Nanobody edits against a DUF1330 domain-containing protein

The starting design is a 125-residue nanobody set against the strands and neighboring helices of a DUF1330 domain-containing protein from Pseudomonadota. All structures and binding outcomes here come from prediction, and none has been measured. Numbering is sequential along each chain, with no antibody scheme applied.

Target sequence: MSIEPTDEQLAALVERDGGGPINMLNLLKFKDLATYPDGSDADLSGRDAYLRYGVKVAELIAALGGAFVFSSEANTLVVGQSDLDWDMVVIVNYPSVQAFLEMTESQAYQDLYVHREAGLESQILLQC

Starting binder: QVQLVESGGGSVQAGGSLRLSCAASGSISSIMSMGWFRQAPGKEREGVAALLTFFGITYYADSVKGRFTVSLDNAKNTVYLQMNSLKPEDTALYYCAAAKRGYNNVLNPKLYDYWGQGTQVTVSA

The binder's CDR3 runs beside a target strand: G102 and N104 form backbone hydrogen bonds with target S71 and V69, while R101 and Y103 rest against target F70. In CDR2, L52, F55 and I57 gather around target F68, and F54 reaches target R47, Y50, L51 and M88. In CDR1, M32 lies against target S71, S72 and M88, with S29 and S30 beside target R47 and E73. Each mutant is compared with the reference, the best design up to that point, which is at first the starting design.

The binder mutant carrying S30A and R101N is predicted to engage the target less strongly than the reference does. S30 rests against target E73, which the alanine only grazes. N101 keeps the arginine's contact with target F70 and adds a hydrogen bond to target S72. The edits come together, so neither can be blamed alone, and both are dropped.

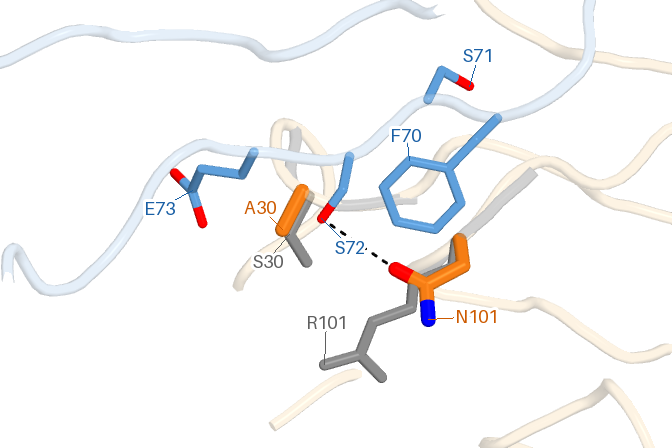
S30A and R101N near target F70, S71, S72 and E73, with old side chains in gray, new ones in orange and target residues in blue. These views use one predicted model apiece and draw its polar contacts as dashes; the text follows the consensus of the predictions, so the two can differ.

With M32T, the modelled complex seems far more loosely bound. Methionine spans target S71, S72 and M88, whereas the threonine mutant cannot be placed reliably. A short, branched side chain probably lacks the reach to cover this patch.

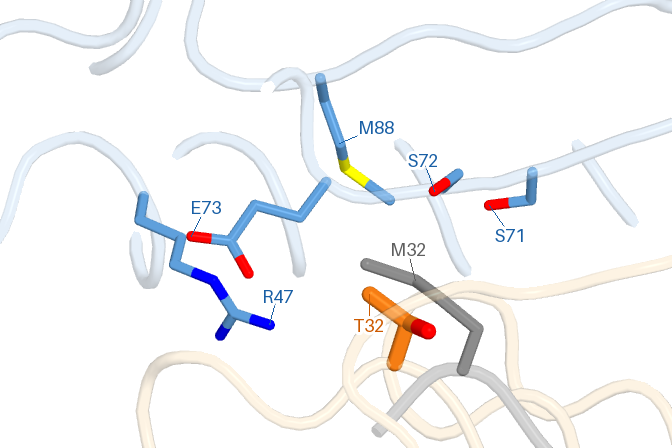
M32T with target R47, S71, S72, E73 and M88.

It would seem that F55E leaves predicted affinity for the target much lower. The phenylalanine sits among target A58, F68 and V90, all nonpolar, and with glutamate no dependable binding arrangement emerges. Burying a charge in these oily surroundings is likely to be costly.

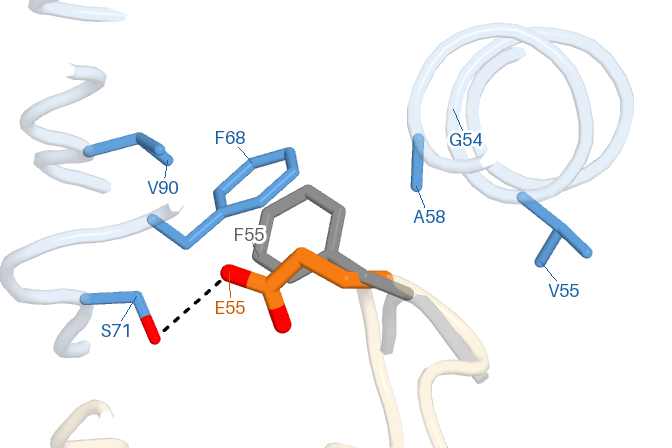
F55E with target G54, V55, A58, F68 and V90.

The G102W mutant is computed to hold the target less strongly than the reference does. Tryptophan keeps the glycine's backbone hydrogen bond to target S71 and adds contact with target F68, V69 and F70. Contacts form elsewhere too, including a backbone bond from binder K100 to target E73, but binder L52, F54 and R101 lose target F68, Y50 and F70, respectively. The large ring may fit only by disturbing its neighbors.

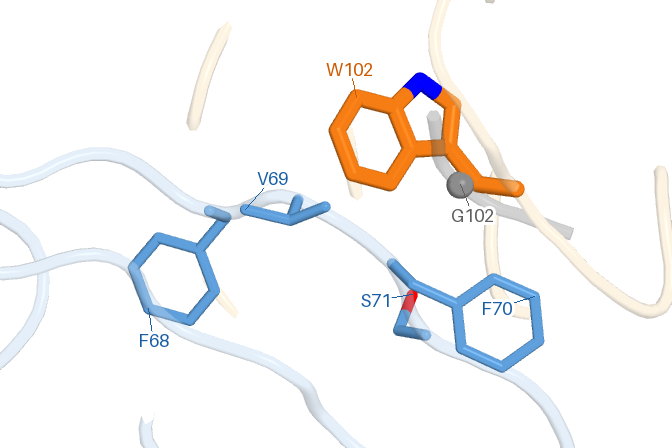
G102W with target F68, V69, F70 and S71.

With Y103L, the complex seems much more loosely bound in the prediction. Tyrosine lies against target F70, and the leucine mutant yields no trustworthy placement. Leucine is hydrophobic too, so the flat aromatic face or longer reach of tyrosine may be what matters.

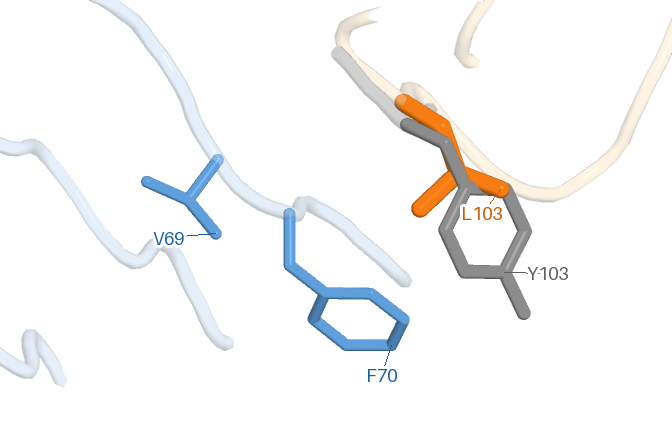
Y103L with target V69 and F70.

F55M appears to leave computed affinity lower. Methionine retains the contacts with target A58 and F68 and picks up target G54, but no longer reaches target V90. Binder F54 meanwhile gains target F30. A flexible nonpolar chain seems an incomplete substitute for the ring.

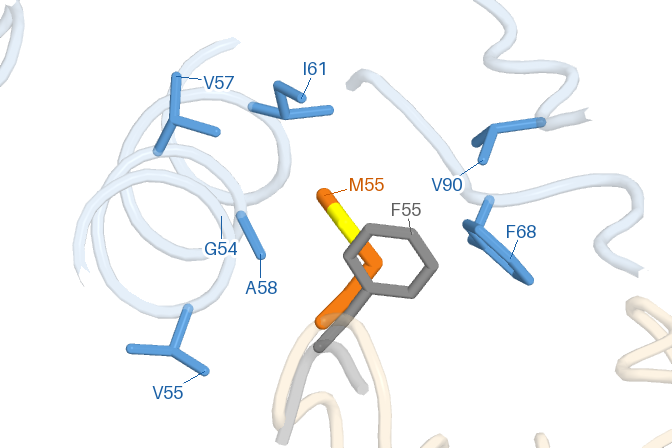
F55M with target G54, V55, A58, F68 and V90.

The L52W mutant is predicted to engage the target about as strongly as the reference does. Leucine meets only target F68, while tryptophan extends over target V69, F70 and S71 as well. Binder F55 loses target A58, which may offset the wider coverage. The leucine is kept.

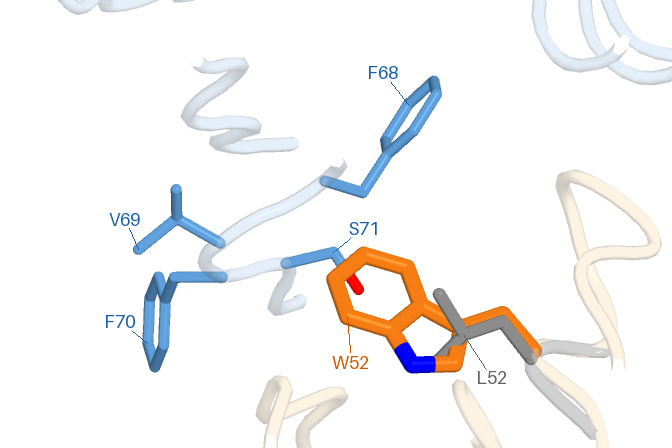
L52W with target F68, V69, F70 and S71.

With S29A, the modelled complex seems about as tightly bound. The backbone hydrogen bond between this position and target R47 fades to a glancing contact, and binder M32 and F55 lose target S71 and A58, respectively. These contacts apparently contribute little, and the reference is unchanged.

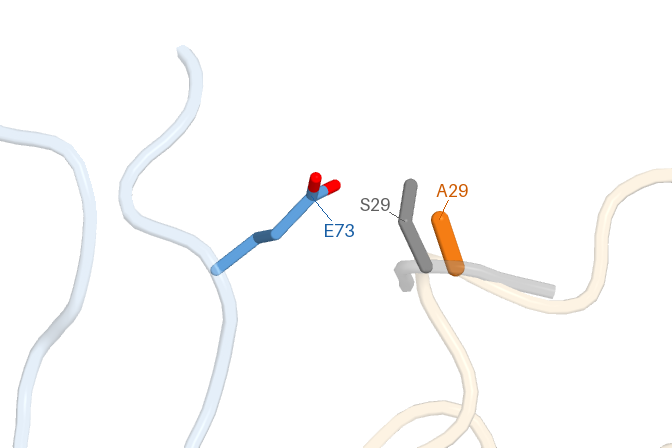
S29A with target E73.

It would seem that F54P leaves predicted affinity higher. The phenylalanine touches target R47, Y50, L51 and M88, and proline keeps only L51. Binder F55 also shifts, trading target A58 for L51. Contact area does not explain the gain; proline may stiffen the CDR2 turn in a useful shape, or relieve crowding. This mutant becomes the reference.

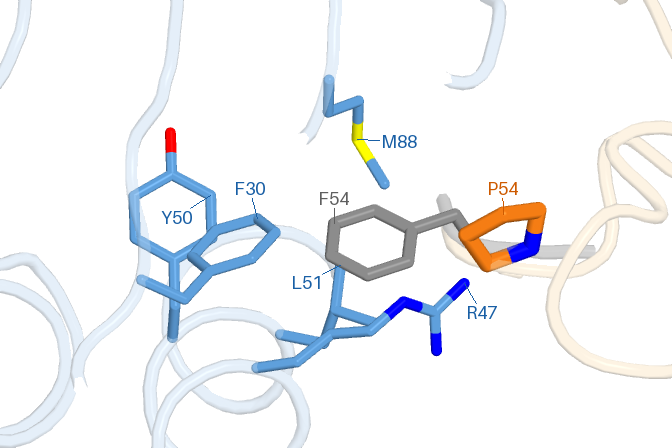
F54P with target F30, R47, Y50, L51 and M88.

The F55G mutant is expected to bind far less strongly than the new reference does. F55 now lies against target L51, G54 and F68, and without its side chain the binder finds no convincing position. Glycine adds no charge, so the likely causes are an empty hydrophobic space and a floppier loop.

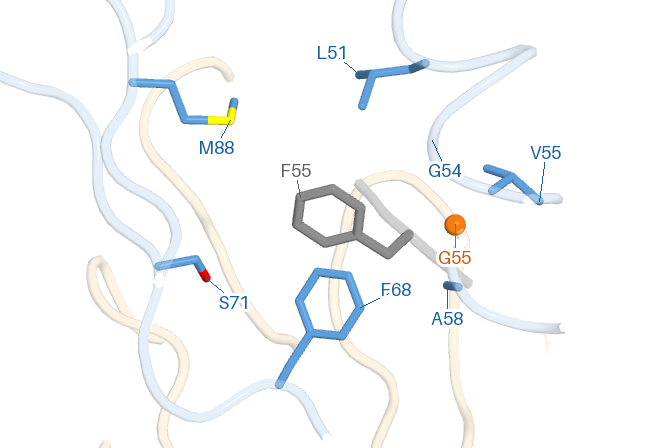
F55G laid onto the earlier design's pose, with target L51, G54, V55, A58, F68 and M88.

With R101A, the complex seems just as tightly bound in the prediction. Alanine touches target F70 as arginine does, suggesting that the long chain and its positive charge are dispensable. With nothing gained, the arginine stays.

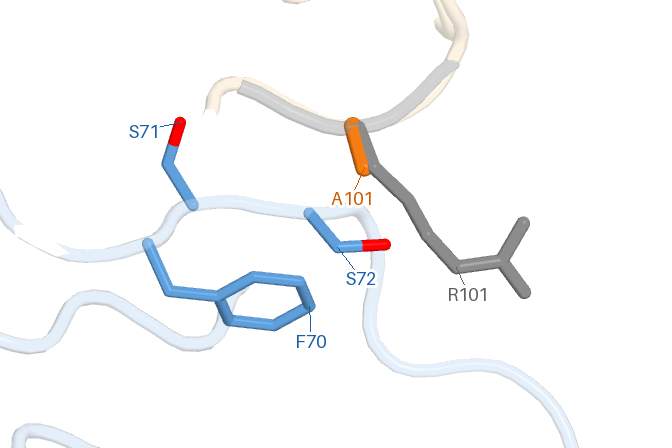
R101A with target F70, S71 and S72.

G102F appears to leave computed affinity higher. The glycine's backbone hydrogen bond to target S71 survives, and the new ring lies along target F68, V69, F70 and S71. Binder F55 gains target M88. Phenylalanine seems to fill the available space without the lost contacts seen earlier with tryptophan, and the edit joins F54P in the reference.

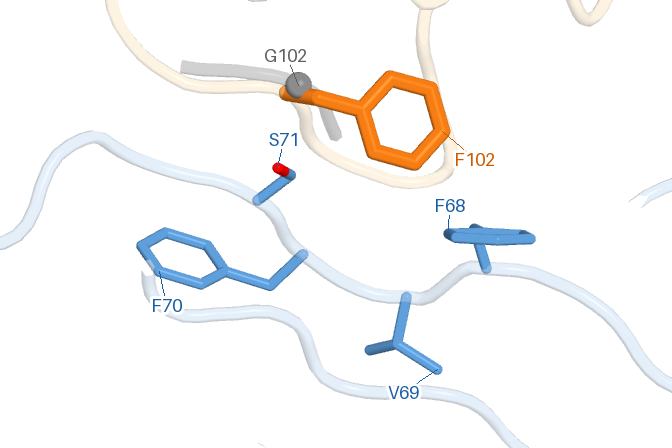
G102F with target F68, V69, F70 and S71.

The F102W mutant is predicted to engage the target far less strongly than the reference does. Tryptophan retains target F68, V69 and F70 and the backbone bond to target S71, losing only the close packing against S71. That small change hardly explains so large a drop. Tryptophan has now fared worse than both glycine and phenylalanine, which suggests that its double ring is too bulky here.

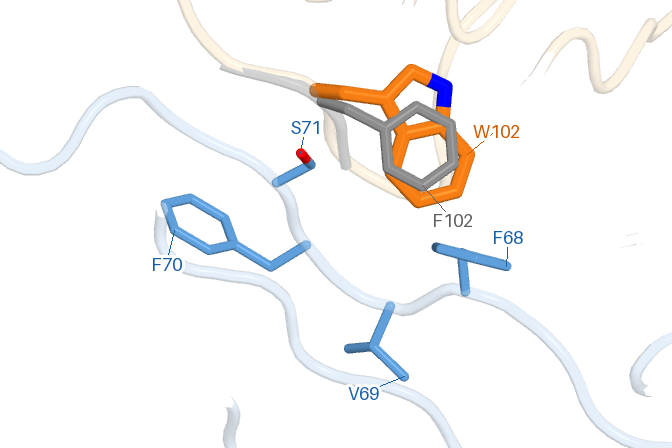
F102W with target F68, V69, F70 and S71.

With K100A, the modelled complex seems about as tightly bound. Lysine only skims target S71 and S72, and alanine is similarly distant from these and from target E73. The side chain appears peripheral, and the edit is not carried forward.

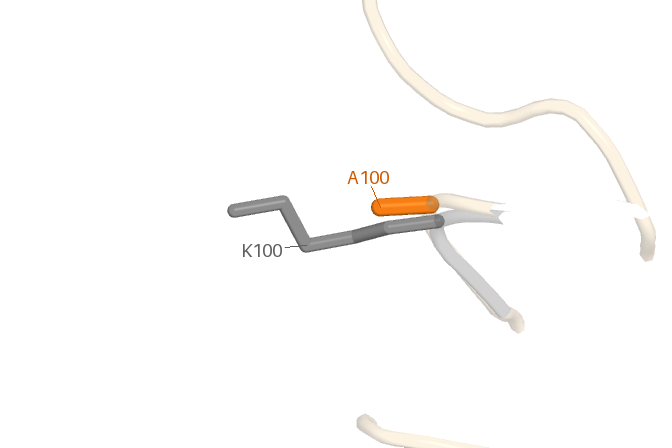
K100A, with no target residue near enough to be drawn.

It would seem that S29D leaves predicted affinity about where it was. In this reference the serine hardly reaches target R47, whereas aspartate rests against it and forms both a salt bridge and a backbone hydrogen bond. At the rim of an interface, such pairing may only repay the cost of shedding water. The serine remains.

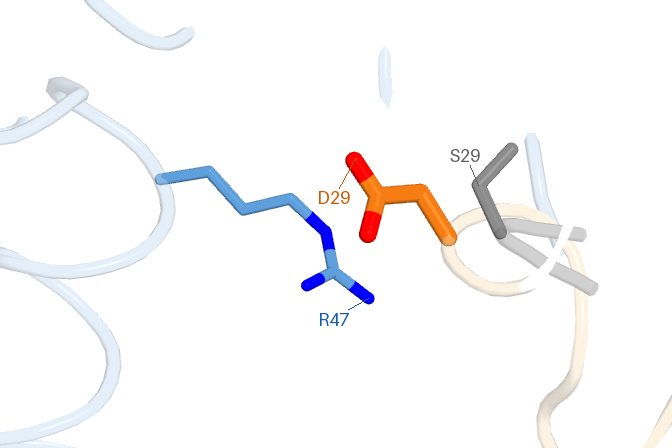
S29D with target R47.

The P54W mutant is computed to hold the target much less strongly than the reference does. Proline touches target L51 alone, while tryptophan also reaches target F30, R47 and M88. Binder F55 swings from target L51 back to A58, and binder F102 loses its packing against target S71. As with the original phenylalanine, a large ring here may keep the neighboring side chains from their better positions.

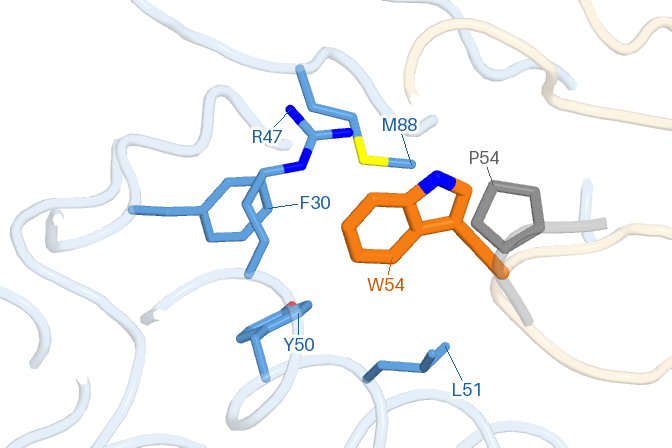
P54W with target F30, R47, Y50, L51 and M88.

With M32H and I57V together, the complex seems more tightly bound in the prediction. Histidine keeps the methionine's contacts with target S71, S72 and M88, and adds hydrogen bonds to target S71 and to the backbone of target S72 and E73. Valine keeps the isoleucine's contact with target F68 but gives up target A58, and binder R101 gains target S72. A polar ring with enough reach plausibly suits this serine-rich stretch, though neither edit is tested alone. Both enter the reference.

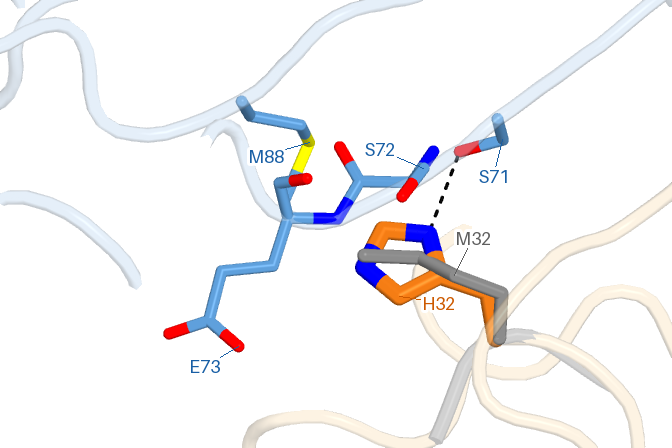
M32H with target S71, S72, E73 and M88.

The pairing of F55V and Y59K appears to leave computed affinity much lower. Binder F55 bridges target L51, G54, F68, M88 and V90, whereas the valine touches only the helix, at target G54, V55 and A58. Binder Y59 brushes target F68, and the lysine makes no lasting contact. Losing the ring at 55 would fit the earlier results, but its share cannot be separated from that of Y59K. Neither edit is kept.

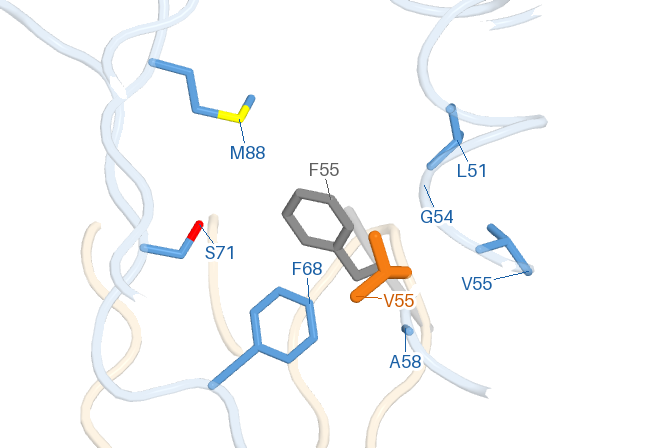
F55V with target L51, G54, V55, A58, F68 and M88.

The best design overall carries M32H, F54P, I57V and G102F. It is predicted to bind far better than the starting design, and its interface is modelled with confidence.

Final binder: QVQLVESGGGSVQAGGSLRLSCAASGSISSIHSMGWFRQAPGKEREGVAALLTPFGVTYYADSVKGRFTVSLDNAKNTVYLQMNSLKPEDTALYYCAAAKRFYNNVLNPKLYDYWGQGTQVTVSA

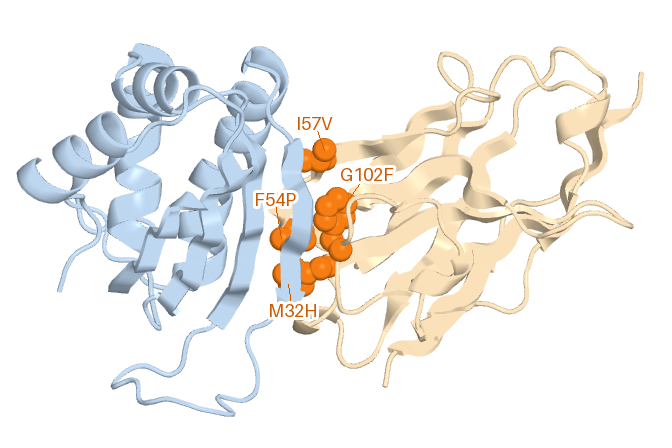
The whole final complex, with the target in pale blue, the binder in pale orange and side chains that differ from the start as orange spheres.

Against this target, the predictions favor a binder that pairs its CDR3 backbone with target V69 and S71 and covers the nearby nonpolar surface with well-sized rings. They favor phenylalanine at binder position 55, between the helix and target F68, phenylalanine at 102 along the strand, and tyrosine at 103 against target F70. Position 54 does best with compact proline. Position 32 appears to need enough reach for target S71, S72 and M88, and histidine, tested only alongside valine at 57, adds hydrogen bonds there.

The predictions disfavor charged, small or flexible replacements at binder position 55, tryptophan at 54 or 102, threonine at 32 and leucine at 103. The single edits tried at 29, 52, 100 and 101 make little difference to predicted binding, even when they add a salt bridge or wider contact. The modelled gains seem to depend more on fit at the center of the interface than on how much surface a side chain touches.